# Nanobody design against a Salinarimonas soli response regulator

The target was a response regulator from Salinarimonas soli, possibly a single domain of it. Its site comprised a strand, the loop preceding it and neighboring helices. All structures and outcomes here were predicted by computation, and none was measured.

Target sequence: MTVTVLFVEDDPDLRDVIAYELDLAGFKVLTAGTGEEALEILRERPGAVDWLFTDIRLPGLIDGWRVADEFRFTYPLRPVIFATGAAQERSRDMIESLFMRKPYRASEIVSAFHVLREGWFSCGDDVEALRHIKQRPLGPKLSWAPPGEEPAVAGWKA

Starting nanobody: QVQLQESGGGSVQAGGSLRLSCVASGSTSGIIDMDWYRQAPGKQRELVAGISRDGSTTYGDFVKGRFTISRDNAKNTVYLQMDSLKPEDTAVYYCAALEELIPLLSLGYWGHGTQVTVSS

Residues are numbered sequentially along each chain, without an antibody numbering scheme. Initially, the nanobody's CDR3 paired backbone to backbone with target S97, F99 and R101, while CDR1 and the framework met target A87 to M94. Each candidate mutated the baseline, the best nanobody so far, starting with this one.

## D33E/E99D

D33 in CDR1 formed a salt bridge with target R90, and E99 in CDR3 grazed target K134. Exchanging the acids was predicted to diminish binding sharply, leaving no reliable pose. Both charges were preserved, so side-chain reach may have mattered, though neither mutation was tested alone.

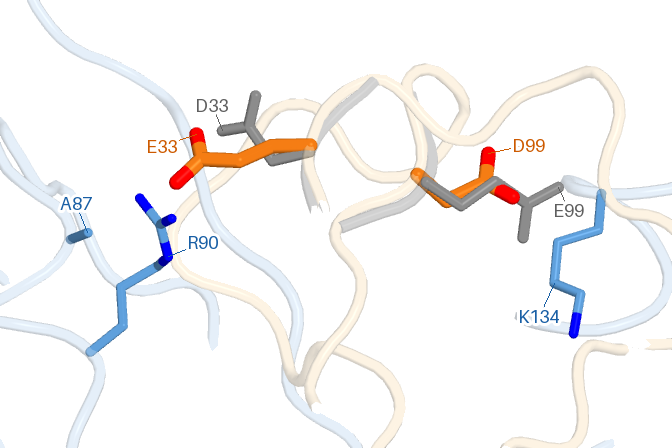
D33E/E99D overlaid on the earlier pose near target A87, R90 and K134, with old side chains gray, new ones orange and target residues blue. Here and below, any dashes link polar atoms that lie close in one sampled model; the description keeps to bonds found in a majority of the models.

## L104G/G108S

In CDR3, L104 made a backbone hydrogen bond with target R101 and lay against target Y104 and E108. G108 paired with the backbone of target S97. Predicted binding was stronger, and this candidate became the baseline.

Both backbone bonds survived a shift in pose. S108 added hydrogen bonds to target D93 and the backbones of target I95 and S97, and rested against target F99. Nanobody Q1 and D33 also reached target R131 and R101, respectively. The serine's hydroxyl plausibly helped, but the mutations shared the credit.

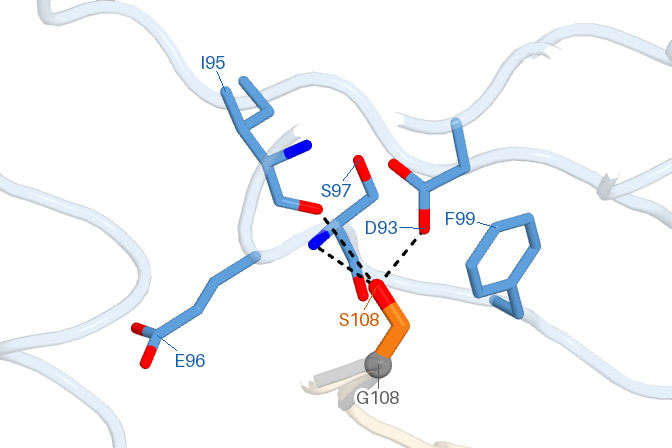
G108S near target D93, I95, S97 and F99, with the old binder overlaid on the new pose.

## T28V

T28 in CDR1 had no lasting target contact. Valine left predicted binding essentially unchanged and was not kept. It made no steady contact either, and although the pose moved and nanobody Q1 lost target R131, that bond appeared dispensable.

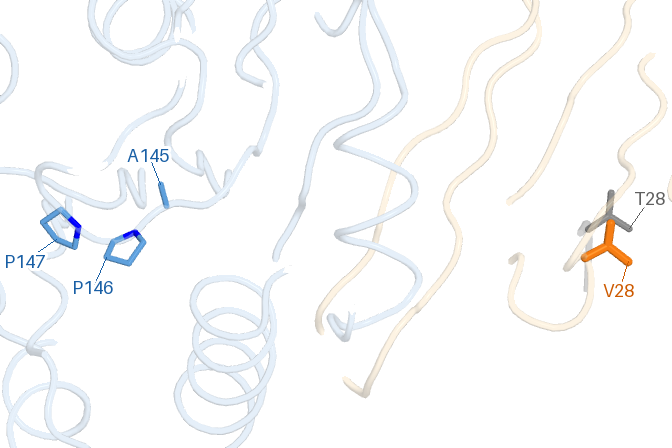
T28V near target A145, P146 and P147.

## S108A

S108 hydrogen-bonded to target D93, I95 and S97. The calculation disfavored alanine. The backbone pairing and contact with target F99 remained, but the side-chain hydrogen bonds vanished and the pose shifted, suggesting that the hydroxyl was useful.

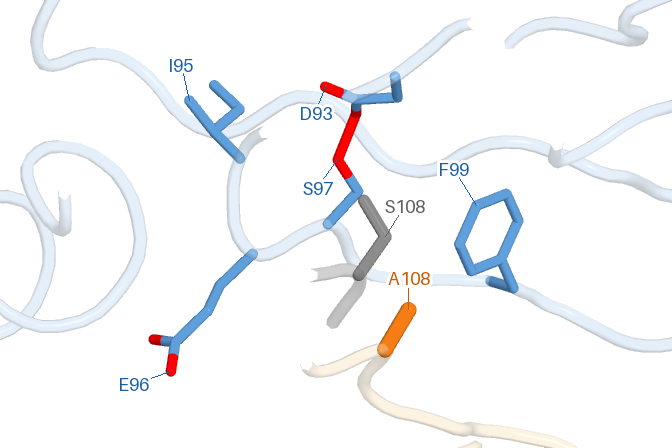
S108A near target D93, I95, S97 and F99.

## I102L

I102 in CDR3 sat against target A112 and V115 on a helix. Leucine was predicted to boost binding and entered the baseline. It touched the same residues, while an adjusted pose brought nanobody L101 onto target I133 and broke the bonds from nanobody Q1 and D33 to target R131 and R101. Branching farther from the backbone may have suited this hydrophobic surface.

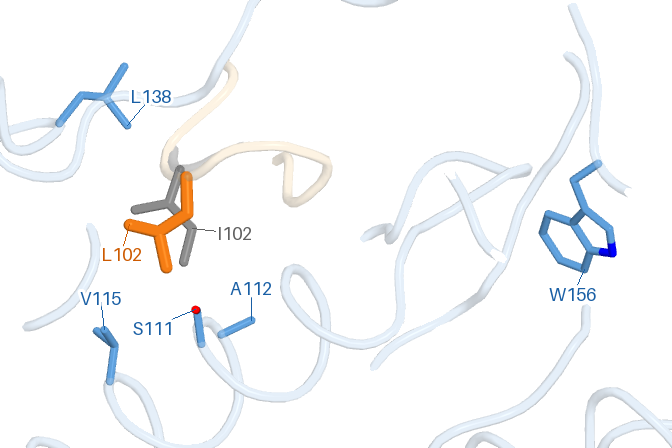
I102L near target S111, A112 and V115.

## G104F

G104 contributed only its backbone bond with target R101. With phenylalanine, predicted binding was much weaker. The ring touched target M100, E108 and A112 and the backbone bond held, but the pose moved and nanobody L101 lost target I133. Bulk here probably displaced the loop, consistent with the earlier gain when leucine was removed alongside G108S.

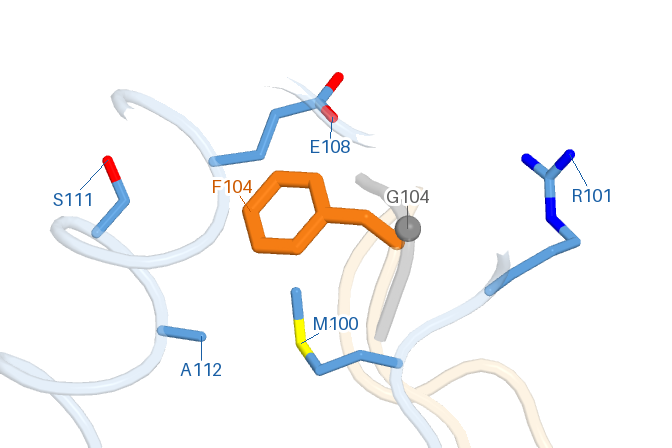
G104F near target M100, R101, E108 and A112.

## L105G

L105 in CDR3 nestled among target L98, M100 and A112. Glycine was strongly disfavored by the calculation, and no dependable pose emerged. Deleting the side chain probably removed a hydrophobic anchor between strand and helix.

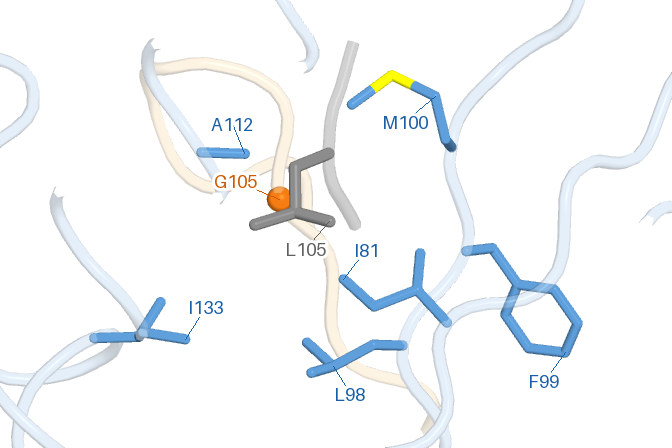
L105G overlaid on the earlier pose near target L98, M100 and A112.

## E100L

E100 in CDR3 only brushed target L138. Leucine was predicted to diminish binding. It found no steady partner, and the pose shifted, bringing nanobody P103 against target E108. These contacts did not explain the loss.

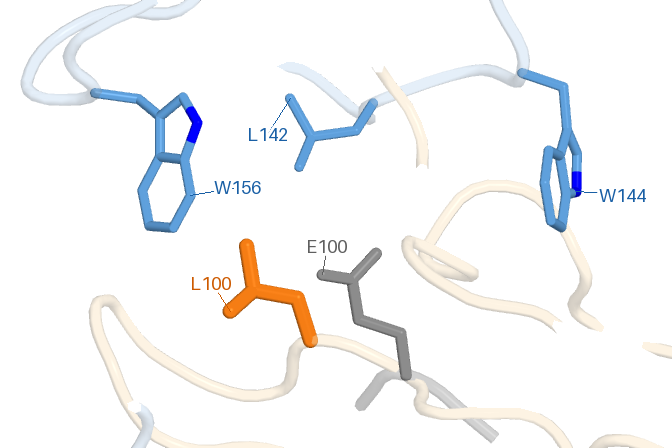
E100L near target L142, W144 and W156.

## L101F/L107A

In CDR3, L101 leaned on target I133 and K134, while L107 touched target E96, S97, L98, L130 and K134. Predicted binding was far weaker for the pair, and the nanobody could not be placed with confidence. The ring may have crowded the helix, or alanine may have left a cavity; the effects were not separated.

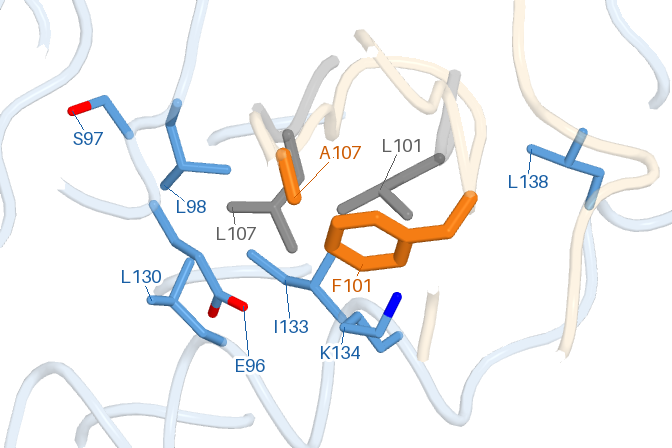
L101F/L107A overlaid on the earlier pose near target L98, L130, I133 and K134.

## L105T

L105 covered the nonpolar patch of target L98, M100 and A112. The calculation heavily disfavored threonine, again yielding no trustworthy pose. Like glycine, this shorter, partly polar residue presumably could not fill the space leucine occupied.

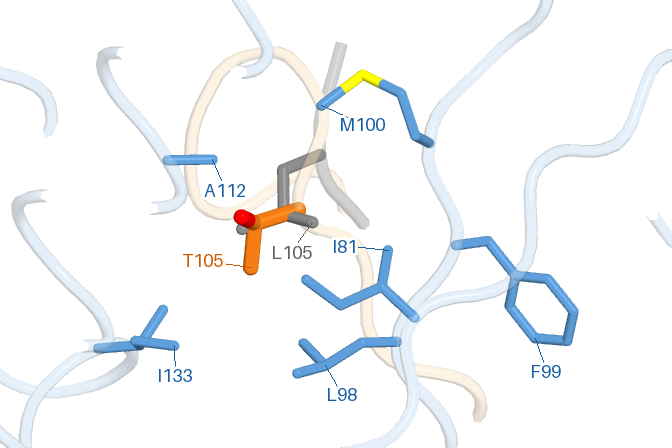
L105T overlaid on the earlier pose near target L98, M100 and A112.

## D35G

D35 in CDR1 formed a salt bridge with target R90. Glycine was predicted to diminish binding greatly. The bridge disappeared, and in the altered pose framework Y37 lost contacts with target A87 and R90, and framework L47 with target A87. The charge pair likely held this side of the interface in place.

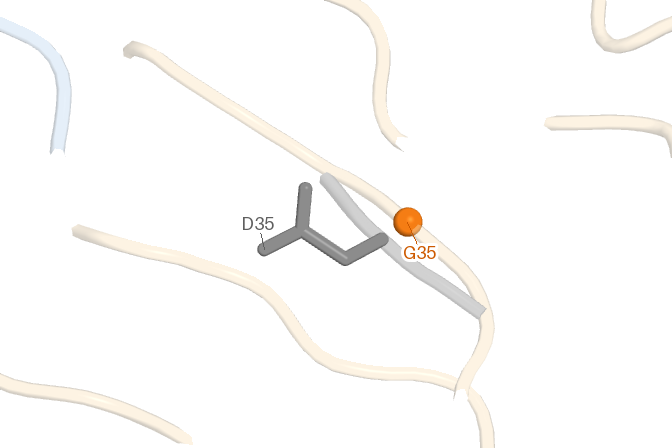
D35G, with the old binder overlaid on the new pose and no target residue close enough to draw.

## S108Y

S108 bonded to target D93 and the nearby backbone. Tyrosine made predicted binding much weaker. It kept the backbone pairing and lay against target R90 and F99, but lost serine's side-chain bonds. Nanobody Y37, L47 and L98 also lost contacts as the pose shifted, suggesting that the ring was too large.

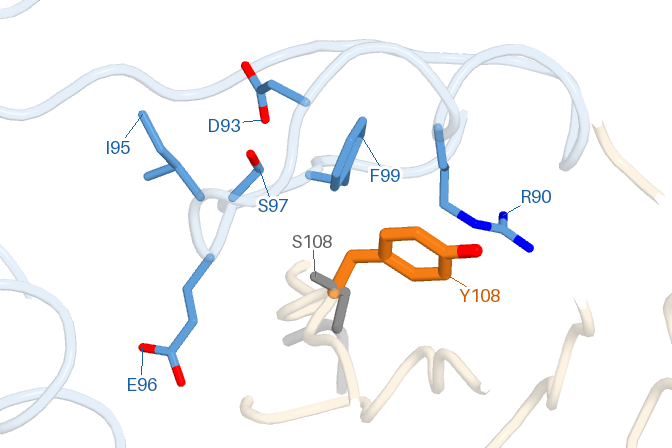
S108Y near target R90, D93, S97 and F99.

## S108H

The S108 side chain reached target D93 and the backbones of target I95 and S97. Histidine was disfavored in the calculation. It still hydrogen-bonded to target D93 and touched target R90 and F99, but lost the side-chain bonds to the backbone, and nanobody L98 came off target F99. Polarity alone apparently did not replace serine's compact fit.

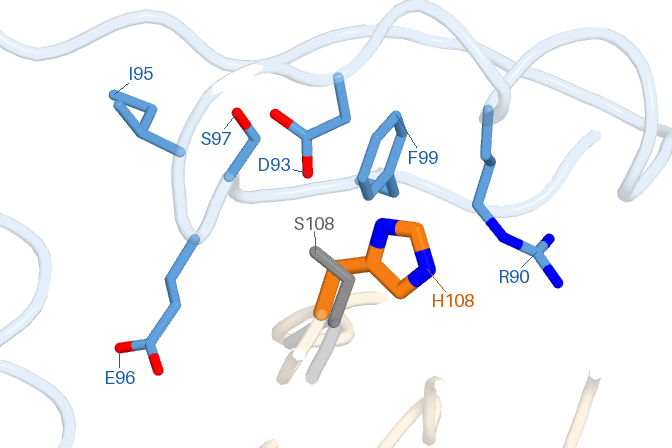
S108H near target R90, D93, I95 and S97.

## L98D/S106G

In CDR3, nanobody L98 rested on target R90 and F99, and S106 paired with the backbone of target F99. Together the mutations were predicted to diminish binding severely, with no credible pose. A charge beside the aromatic ring may have been costly, or glycine may have loosened the paired strand, but neither was isolated.

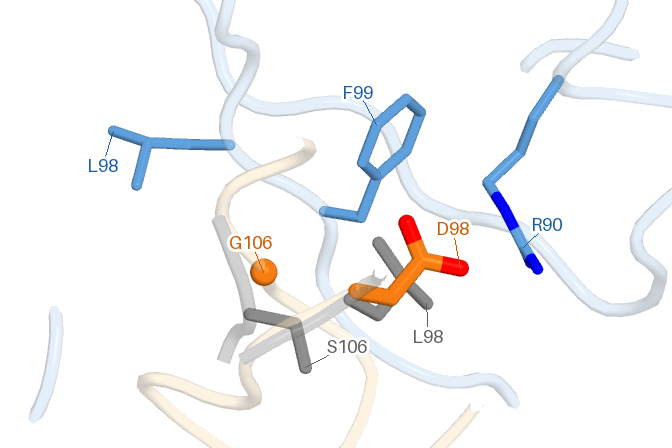
L98D/S106G overlaid on the earlier pose near target R90, L98 and F99.

## S108L

S108 offered a hydroxyl to the target's D93 to S97 segment. With leucine, predicted binding was weaker. It pressed against target R90, D93 and F99 and kept only the backbone pairing among its hydrogen bonds. As with tyrosine and histidine, nanobody L98 lost target F99, so added bulk seemed to compete with a neighbor.

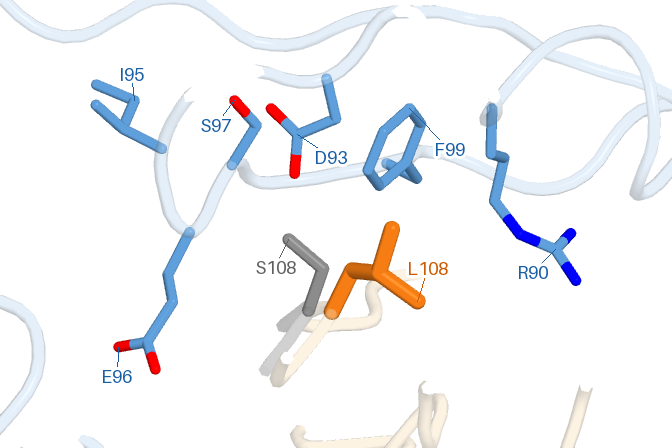
S108L near target R90, D93, S97 and F99.

## D54S

D54 in CDR2 had no persistent target contact. The calculation favored serine, which was carried into the baseline. S54 also stayed clear of the target. Framework R45 traded a hydrogen bond to the backbone of target D93 for bonds with target Q88, S91 and R92, while nanobody Y37 and L98 lost contact with target R90 and F99, respectively. How this distant mutation helped was unclear.

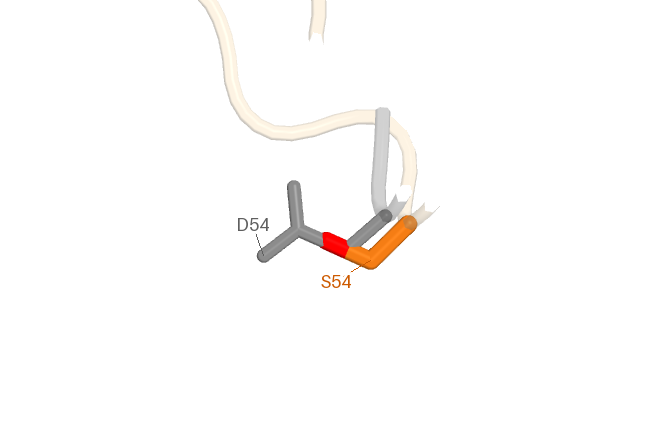
D54S, with no target residue close enough to draw.

## Resulting design

The best design carried D54S/I102L/L104G/G108S. Its predicted binding was far stronger than the starting nanobody's, and its interface was modelled with confidence.

Final nanobody: QVQLQESGGGSVQAGGSLRLSCVASGSTSGIIDMDWYRQAPGKQRELVAGISRSGSTTYGDFVKGRFTISRDNAKNTVYLQMDSLKPEDTAVYYCAALEELLPGLSLSYWGHGTQVTVSS

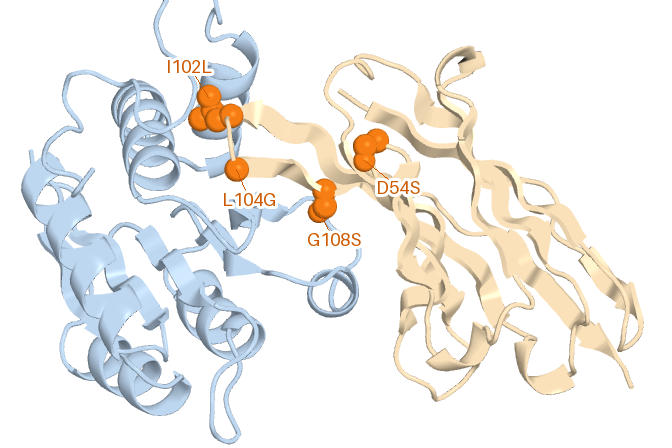
The final complex, with the target pale blue, the nanobody pale orange and side chains that differ from the start as orange spheres.

## What the target wants from a binder

The predictions favored a CDR3 whose positions 104, 106 and 108 paired with the backbones of target R101, F99 and S97. Position 104 did best as glycine. Position 108 preferred serine, small and polar, whose side-chain bond to the target S97 backbone persisted in the final model.

Hydrophobic anchoring favored nanobody L105 against target L98 and M100, and L102 against target A112, V115 and I133. Nanobody L98, L101 and L107 added packing, although they were changed only in double mutants. Nanobody D35 supplied the favored acid opposite target R90, while framework Y37, R45, L47 and W110, never mutated, covered the target's A87 to I95 stretch.

The calculations argued against bulk at nanobody 104 or 108, shortening L105, removing the D35 charge, and leucine at 100. Extra contacts from a larger side chain did not by themselves strengthen predicted binding.